Reshaping a minibinder against the AbiEi antitoxin

The target was AbiEi, the antitoxin of a type IV toxin-antitoxin system from Pseudomonadota. The site combined a helix near its amino terminus with neighbouring helical and loop segments, and the design facing it was a helical minibinder of 72 residues. Nothing was measured at the bench: structures and outcomes alike were computed.

Target sequence: MTKLEAIRKLQALSRQGRTVFLLRDLQKIFPEDSPVALKAGLKRLIDEEILCRPVKGVYANIFSPKDSYLLERVVKAMRRGEYNYVSLESALSAYGIISQIPVDRLTVMTTGRGGEYPTPWGTIELTHTHRTILDILDATVETQSPLKQATPATAIRDLRRVGRNTHLMELKEE

Starting binder: SEQERRNAAAEARIEELKAQIRAATSEAEKLRLVNEIKELSKSVGFPRSKRFDIMGSAYFEMLADFEEEDLN

A model of the two together, with the target as the first chain:
């Protein structure tokens, strides 16, 4: 597929809300390329800044809207098939329970492997949870984001369990 | 500061280059101009998040003629 054809395809996918991809997604999007040809083509698209690779194995479309929840979509792709929810400092800040948080950091609980992943848009922090799937469903709410969010009570319990930044909650308790 | 002046000059040049993309009549010239924006934003040292936004707007300008054909 030519560079211009790839750009047009990626723009059309963005209009459909598809802005973050795994390699296997891109193989379906560009099915005429062999696996080797696809990887070479993806390298060129990254070099031309038509795609970005914020973390290994995940690709972001240049046509991603500014307010598209890009980091949350990256997390969802990184842990596809797992249950993931925003918790800890990111959730507590969204509720106004803490007033001082690190900027450019997204804190997520996952049933998958934890880790810390710097990206151009901030650091993704994944913490493994042993919560059952049913507990997660009861402990989270839908938002406009691609990820569910912990309730305030769940975010507090998760933060205490990981044992950090608890002094920030003391500033809010009255 | 000197970096703030370089950034402002680069942003002004990028807007001028985007106008040239709009005016260009060939795909080859549009792509050359897009590449110039890419190289300028890298040389000035814009962070990748800012370059991502800049390049999205540049490629959007390159594609504008095709969207007019689709909008009947």
């Amino acid at each position: 597929m030519t560079k211009l054809e790839a750009i047009r395809k990626l723009q059309a996918l963005s209009r459909q809300g598809r802005t973050v991809f795994l390699l296997r997604d891109l193989q379906k999007i560009f099915p005429e390329d062999s696996p080797v040809a696809l990887k070479a083509g993806l390298k060129r698209l990254i070099d031309e800044e038509i795609l970005c690779r914020p973390v290994k194995g995940v690709y972001a479309n240049i046509f991603s809207p500014k307010d598209s929840y890009l980091l949350e979509r990256v997390v969802k792709a990184m842990r596809r098939g797992e249950y993931n929810y925003v918790s800890l400092e990111s959730a507590l800040s969204a509720y106004g329970i803490i007033s001082q948080i690190p900027v450019d950091r997204l804190t997520v609980m996952t049933t998958g492997r934890g880790g810390e992943y710097p990206t151009p848009w901030g650091t993704i922090e994944l913490t493994h949870t042993h919560r059952t799937i049913l507990d997660i469903l009861d402990a989270t709410v839908e938002t406009q984001s691609p990820l569910k969010q912990a309730t305030p009570a769940t975010a507090i319990r998760d933060l205490r369990r990981v044992g950090r930044n608890t002094h920030l909650m003391e500033l809010k308790e009255e | 500061s000197e970096q703030e002046r370089r950034n402002a000059a680069a942003e002004a040049r990028i807007e001028e280059l985007k106008a040239q993309i709009r005016a260009a009549t060939s795909e080859a010239e549009k792509l050359r101009l897009v590449n110039e924006i890419k190289e300028l934003s890298k040389s000035v040292g814009f962070p990748r998040s800012k370059r991502f936004d800049i390049m999205g707007s540049a490629y959007f300008e390159m594609l504008a003629d095709f969207e007019e054909e689709d909008l009947n």

The binder's third helix lay across the target from Pro120 and Trp121, past Ile62, to Ile7 and Gln11, while its second helix reached the target's Leu4, Glu48 and Glu49. A script chose the swaps, and each candidate was built from, and compared with, the best design so far, called the template.

The first candidate was Tyr59Phe/Leu63Gly, in the binder's third helix. Tyr59 had rested against the target's Ile7, Ile50 and Phe63 and hydrogen-bonded to its Glu48 backbone, while Leu63 had touched target Ile7 and Gln11. With both swaps in place, the binder was predicted to fall far short of the template, and no reliable pose emerged. Losing the hydroxyl, losing the leucine's packing or loosening the helix with glycine could each have contributed.

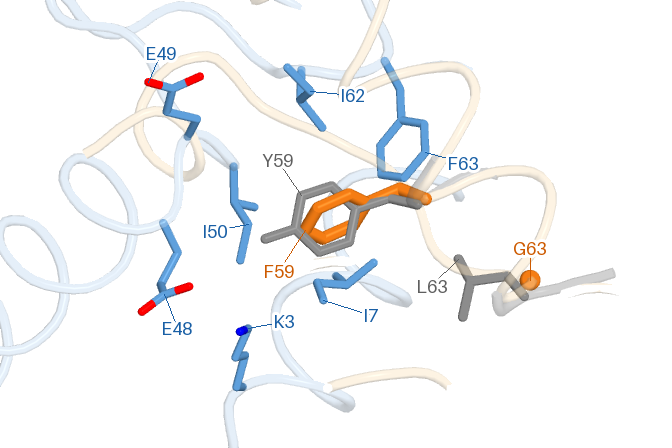
Tyr59Phe/Leu63Gly overlaid on the template's pose, with old side chains gray, new ones orange and target residues, including Ile7, Glu48 and Phe63, blue. Dashes in these pictures mark polar contacts in a single prediction; only those that persist from model to model count as bonds in the text.

Arg48Glu reversed the charge of a third-helix residue that leaned on the target's Pro120. In predicted binding it was neither a gain nor a loss, and the template stayed. Glutamate still touched the proline, suggesting that this contact cared little about charge.

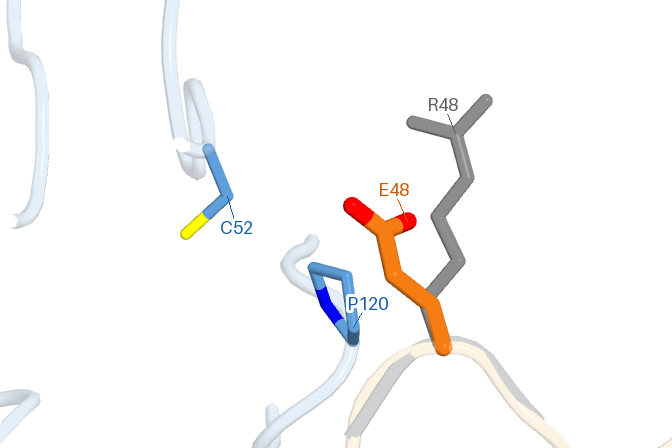
Arg48Glu beside target Cys52 and Pro120.

Ser49Glu/Phe52Arg changed the same helix. Ser49 had touched target Pro120 and Trp121, and Phe52 had sat among target Cys52, Ala60, Asn61, Ile62 and Trp121. The computed effect on binding was strongly unfavorable, and the binder could not be placed with confidence. A charge in the ring's largely nonpolar pocket was a plausible cause, though the glutamate may have shared the blame.

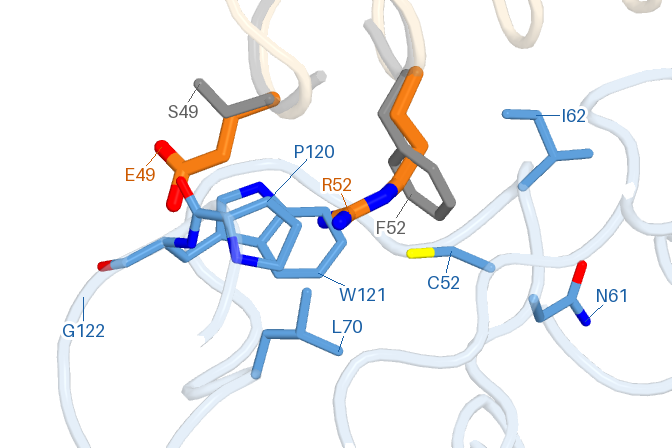
Ser49Glu/Phe52Arg overlaid on the template's pose, near target Cys52, Ile62, Pro120 and Trp121.

Leu31Phe enlarged a second-helix residue that had only grazed the target's Lys3. Binding was expected to rise, and this candidate became the template. The ring lay against target Lys3, Leu4 and Ile7, probably filling space that leucine had left open and covering more of that helix's nonpolar face.

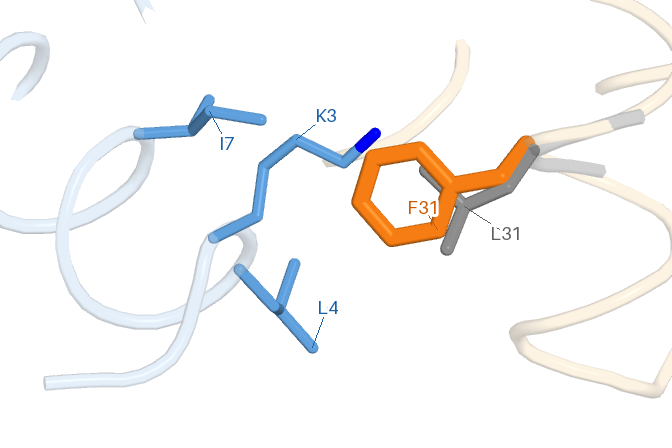
Leu31Phe with target Lys3, Leu4 and Ile7.

Asn35Arg/Leu63Asp came next. Asn35, in the second helix, had brushed target Glu48, while Leu63 in this template met target Ile7, Arg8, Gln11 and Phe63. With this pair, the modelled binder badly underperformed the template and had no trustworthy pose. Aspartate is short, charged and a poor helix former, so it may have spoiled the leucine's patch, but its effect could not be separated from the arginine's.

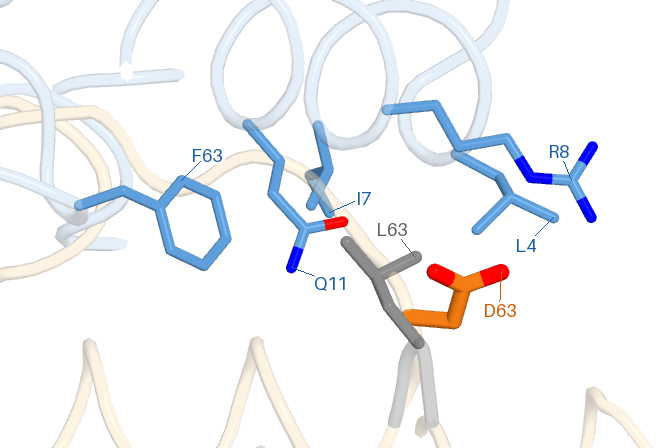
Leu63Asp overlaid on the template's pose, near target Ile7, Arg8, Gln11 and Phe63.

Lys38Arg/Asp53Asn altered two charged positions. Lys38, in the second helix, had lain along target Glu48 and Glu49, forming a salt bridge with the former; Asp53, in the third, had touched target Lys66. In predicted binding the pair was an improvement, and both swaps joined Phe31 in the template. Arg38 stayed against both glutamates but traded the salt bridge for a hydrogen bond to the Glu48 backbone, while Asn53 hardly reached the lysine. Arginine's longer reach and extra donors may have suited this acidic edge, although neither swap was tested alone.

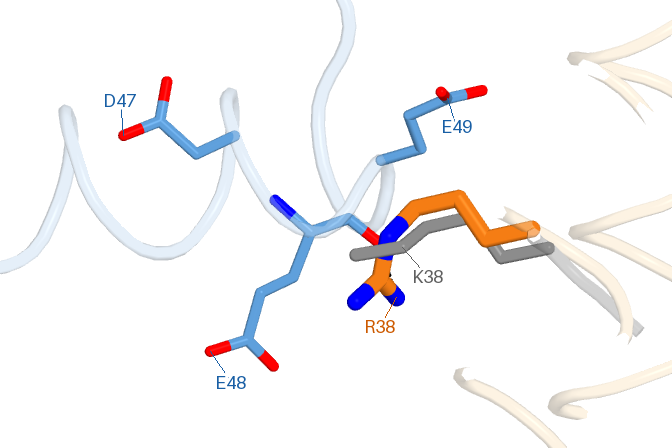
Lys38Arg with target Asp47, Glu48 and Glu49.

Ser49Val/Glu68Trp replaced the serine beside target Pro120 and a fourth-helix glutamate with no lasting target contact. The computed effect was heavily unfavorable, leaving the binder's placement uncertain. Branched valine might have strained its helix, or the bulky tryptophan might have disturbed docking; the contacts did not settle it.

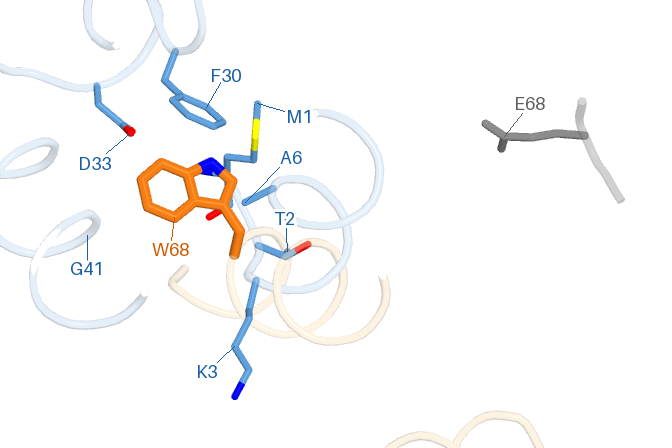
Glu68Trp overlaid on the template's pose, near target Met1, Lys3, Phe30 and Asp33.

Lys42Arg changed a second-helix residue that had just skimmed target Glu49. Binding was expected to hold level, and the swap was not kept. Arginine did form a salt bridge with that glutamate and a hydrogen bond to the target's Asp47 backbone. Perhaps these only repaid the cost of shedding water and ordering a flexible side chain.

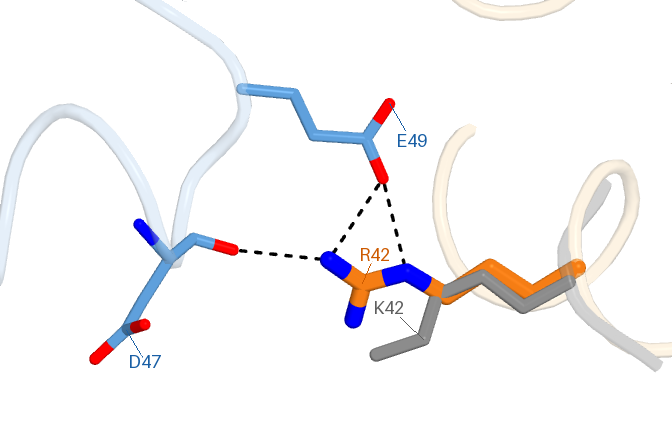
Lys42Arg with target Asp47 and Glu49.

Phe52Tyr added a hydroxyl to the binder ring that by now touched target Cys52, Ala60, Asn61, Ile62, Ser64, Leu70 and Trp121. With tyrosine there, the binder was predicted to underperform the template. Of those partners only Cys52, Ile62 and Trp121 remained, and the binder's Tyr59 also lost touch with target Ile62. The pocket seemed to have little room for an added polar group.

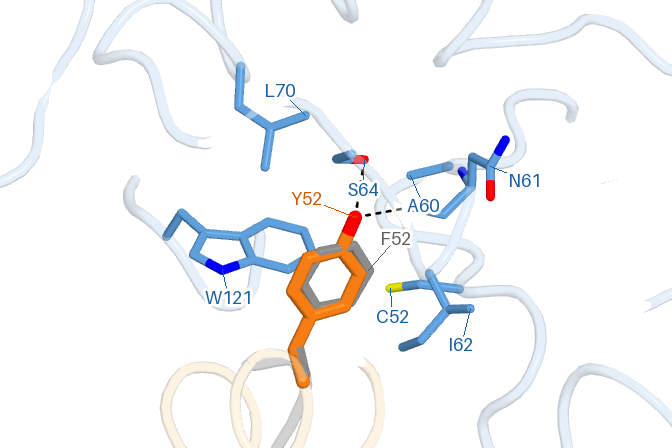
Phe52Tyr among target Cys52, Ala60, Ile62, Leu70 and Trp121.

Arg48Glu/Ser49Ala changed two binder residues resting on target Pro120; in this template Arg48 also hydrogen-bonded to the backbone of target Arg53. In modelled binding the pair was neither a step forward nor a step back, and it was set aside. The hydrogen bond disappeared, both positions still met the proline, and Ala49 reached target Trp121. Apparently the serine's hydroxyl was dispensable in this combination.

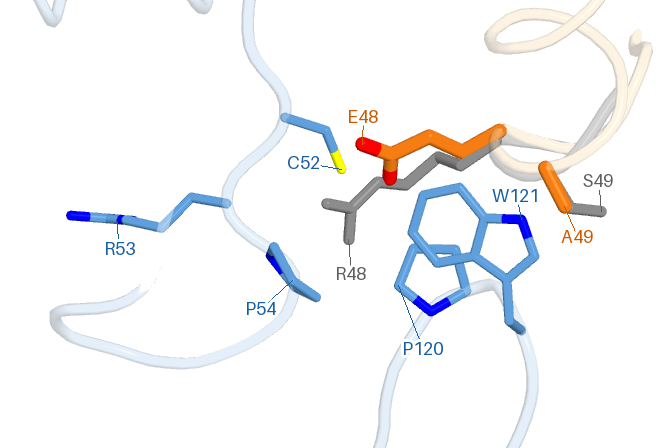
Arg48Glu/Ser49Ala with target Arg53, Pro120 and Trp121.

Lys42Arg/Ser49Ala combined swaps at the lysine skimming target Glu49 and the serine on target Pro120. The computed effect was essentially nil, so the template stood. Arg42 again engaged target Asp47 and Glu49, while Ala49 touched only the proline. As before, extra polar bonds seemed to buy little here, and a small residue appeared sufficient at binder position 49.

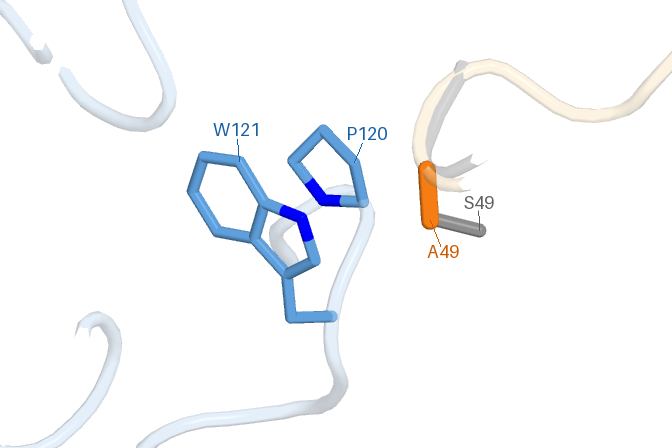
Ser49Ala beside target Pro120 and Trp121.

Met55Arg/Glu69Ile replaced a third-helix methionine lying against target Glu49 and Ile62, along with a fourth-helix glutamate that had no regular target partner. Binding was expected to fall sharply, and no convincing pose was found. Despite the target's nearby acid, arginine may have been too polar to cover the isoleucine, though Glu69Ile could also have mattered.

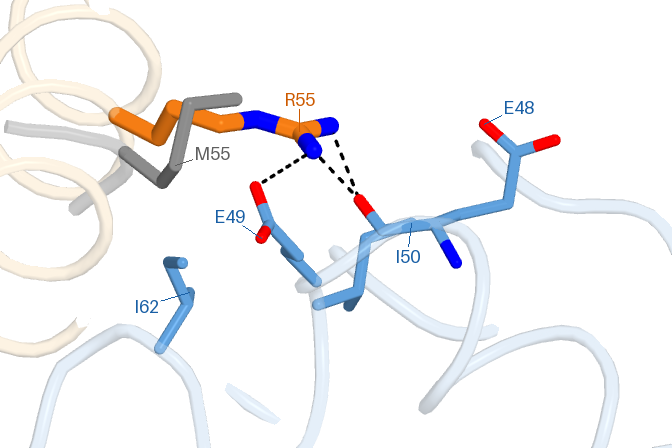
Met55Arg overlaid on the template's pose, near target Glu48, Glu49, Ile50 and Ile62.

Phe66Leu trimmed a binder loop residue that had touched target Leu4 and Arg8. With leucine in place, the binder was predicted to roughly match the template, which was retained. Leucine kept the Leu4 contact and lost Arg8, suggesting that the ring's extra reach contributed little.

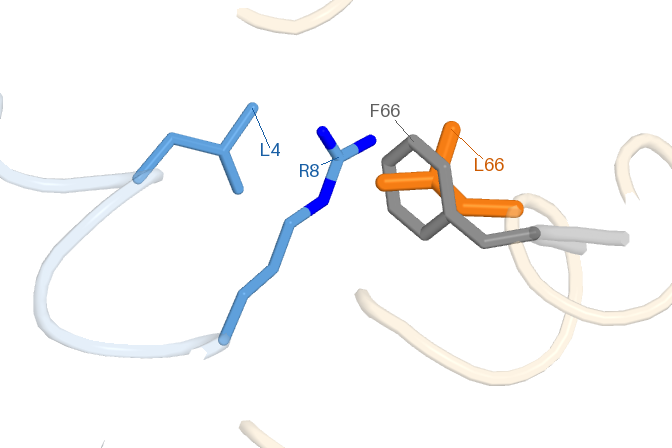
Phe66Leu with target Leu4 and Arg8.

Glu27Met/Arg51Lys involved a second-helix glutamate against target Leu4 and a third-helix arginine salt-bridged to target Glu49. In predicted binding this was a large step backward. Met27 still touched the leucine, but Lys51 found no stable partner. The binder's Phe52 also lost target Ser64 and Leu70, and its Met55 lost target Ile62. The salt bridge may have helped seat the third helix, although the methionine could not be cleared of a role.

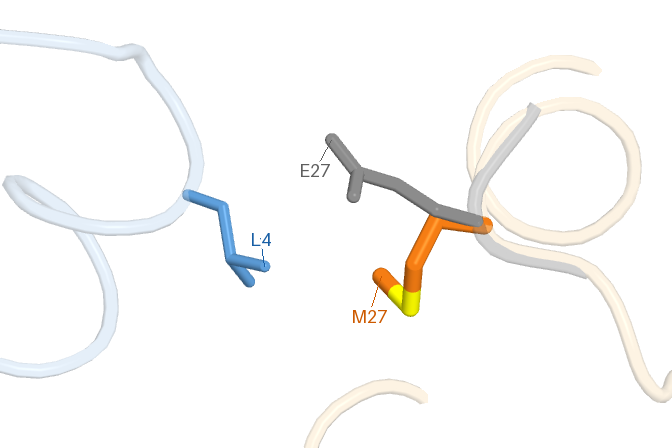
Glu27Met beside target Leu4.

Gln3Glu added a charge in the binder's first helix, where glutamine had made no persistent target contact. The computed effect on binding was negligible, and the swap was dropped. Glutamate made no such contact either, as suited a position away from the interface.

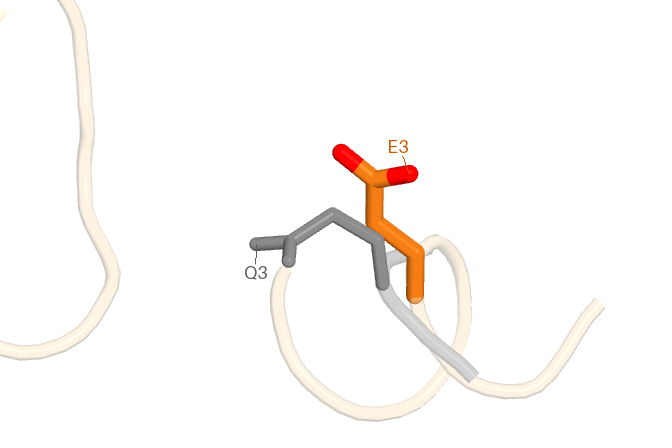
Gln3Glu, with no target residue near enough to draw.

Arg48Glu was then tried alone on the current template, where the arginine touched target Pro120 and bonded to the target's Arg53 backbone. Binding was expected to hold about steady, and the template was unchanged. Glutamate preserved the proline contact without the hydrogen bond, implying that the bond was worth little overall.

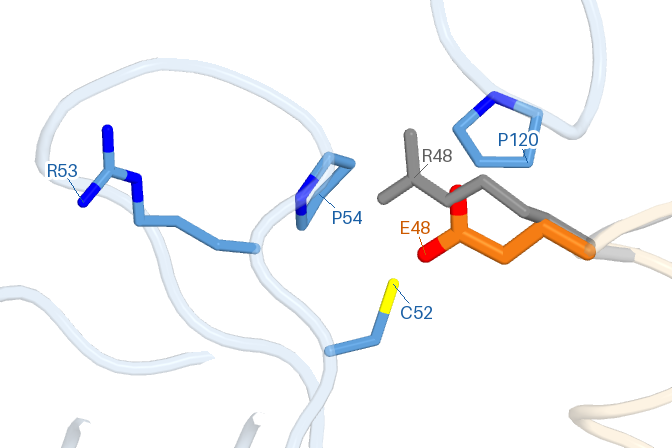
Arg48Glu with target Cys52, Arg53, Pro54 and Pro120.

The best design overall carried Leu31Phe/Lys38Arg/Asp53Asn. It was predicted to bind far better than the starting binder, with a confidently modelled interface.

Final binder: SEQERRNAAAEARIEELKAQIRAATSEAEKFRLVNEIRELSKSVGFPRSKRFNIMGSAYFEMLADFEEEDLN

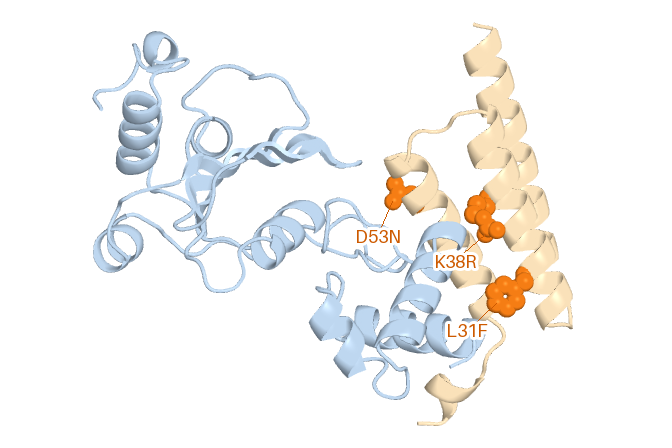
The whole final complex, with the target pale blue, the binder pale orange and the side chains changed from the start as orange spheres.

The predictions favored a broad nonpolar face with polar contacts along its acidic edge. On the binder, that meant phenylalanine at 52, in the pocket around target Ile62 and Trp121, and an aromatic ring at 31 against target Lys3, Leu4 and Ile7; single swaps supported both. The binder's Met55, Tyr59 and Leu63 supplied the large hydrophobic side chains between them, and its arginines at 38 and 51 faced target Glu48 and Glu49. Evidence for these five came only from paired swaps, with Arg38 arriving alongside Asn53.

The predictions left some freedom at binder positions 3, 42, 48 and 66, and accepted serine or alanine at 49. They argued against even an added hydroxyl at 52. More tentatively, since those swaps came in pairs, they also argued against charges at 52, 55 or 63, glycine at 63, larger residues at 49, and shortening Arg51 to lysine.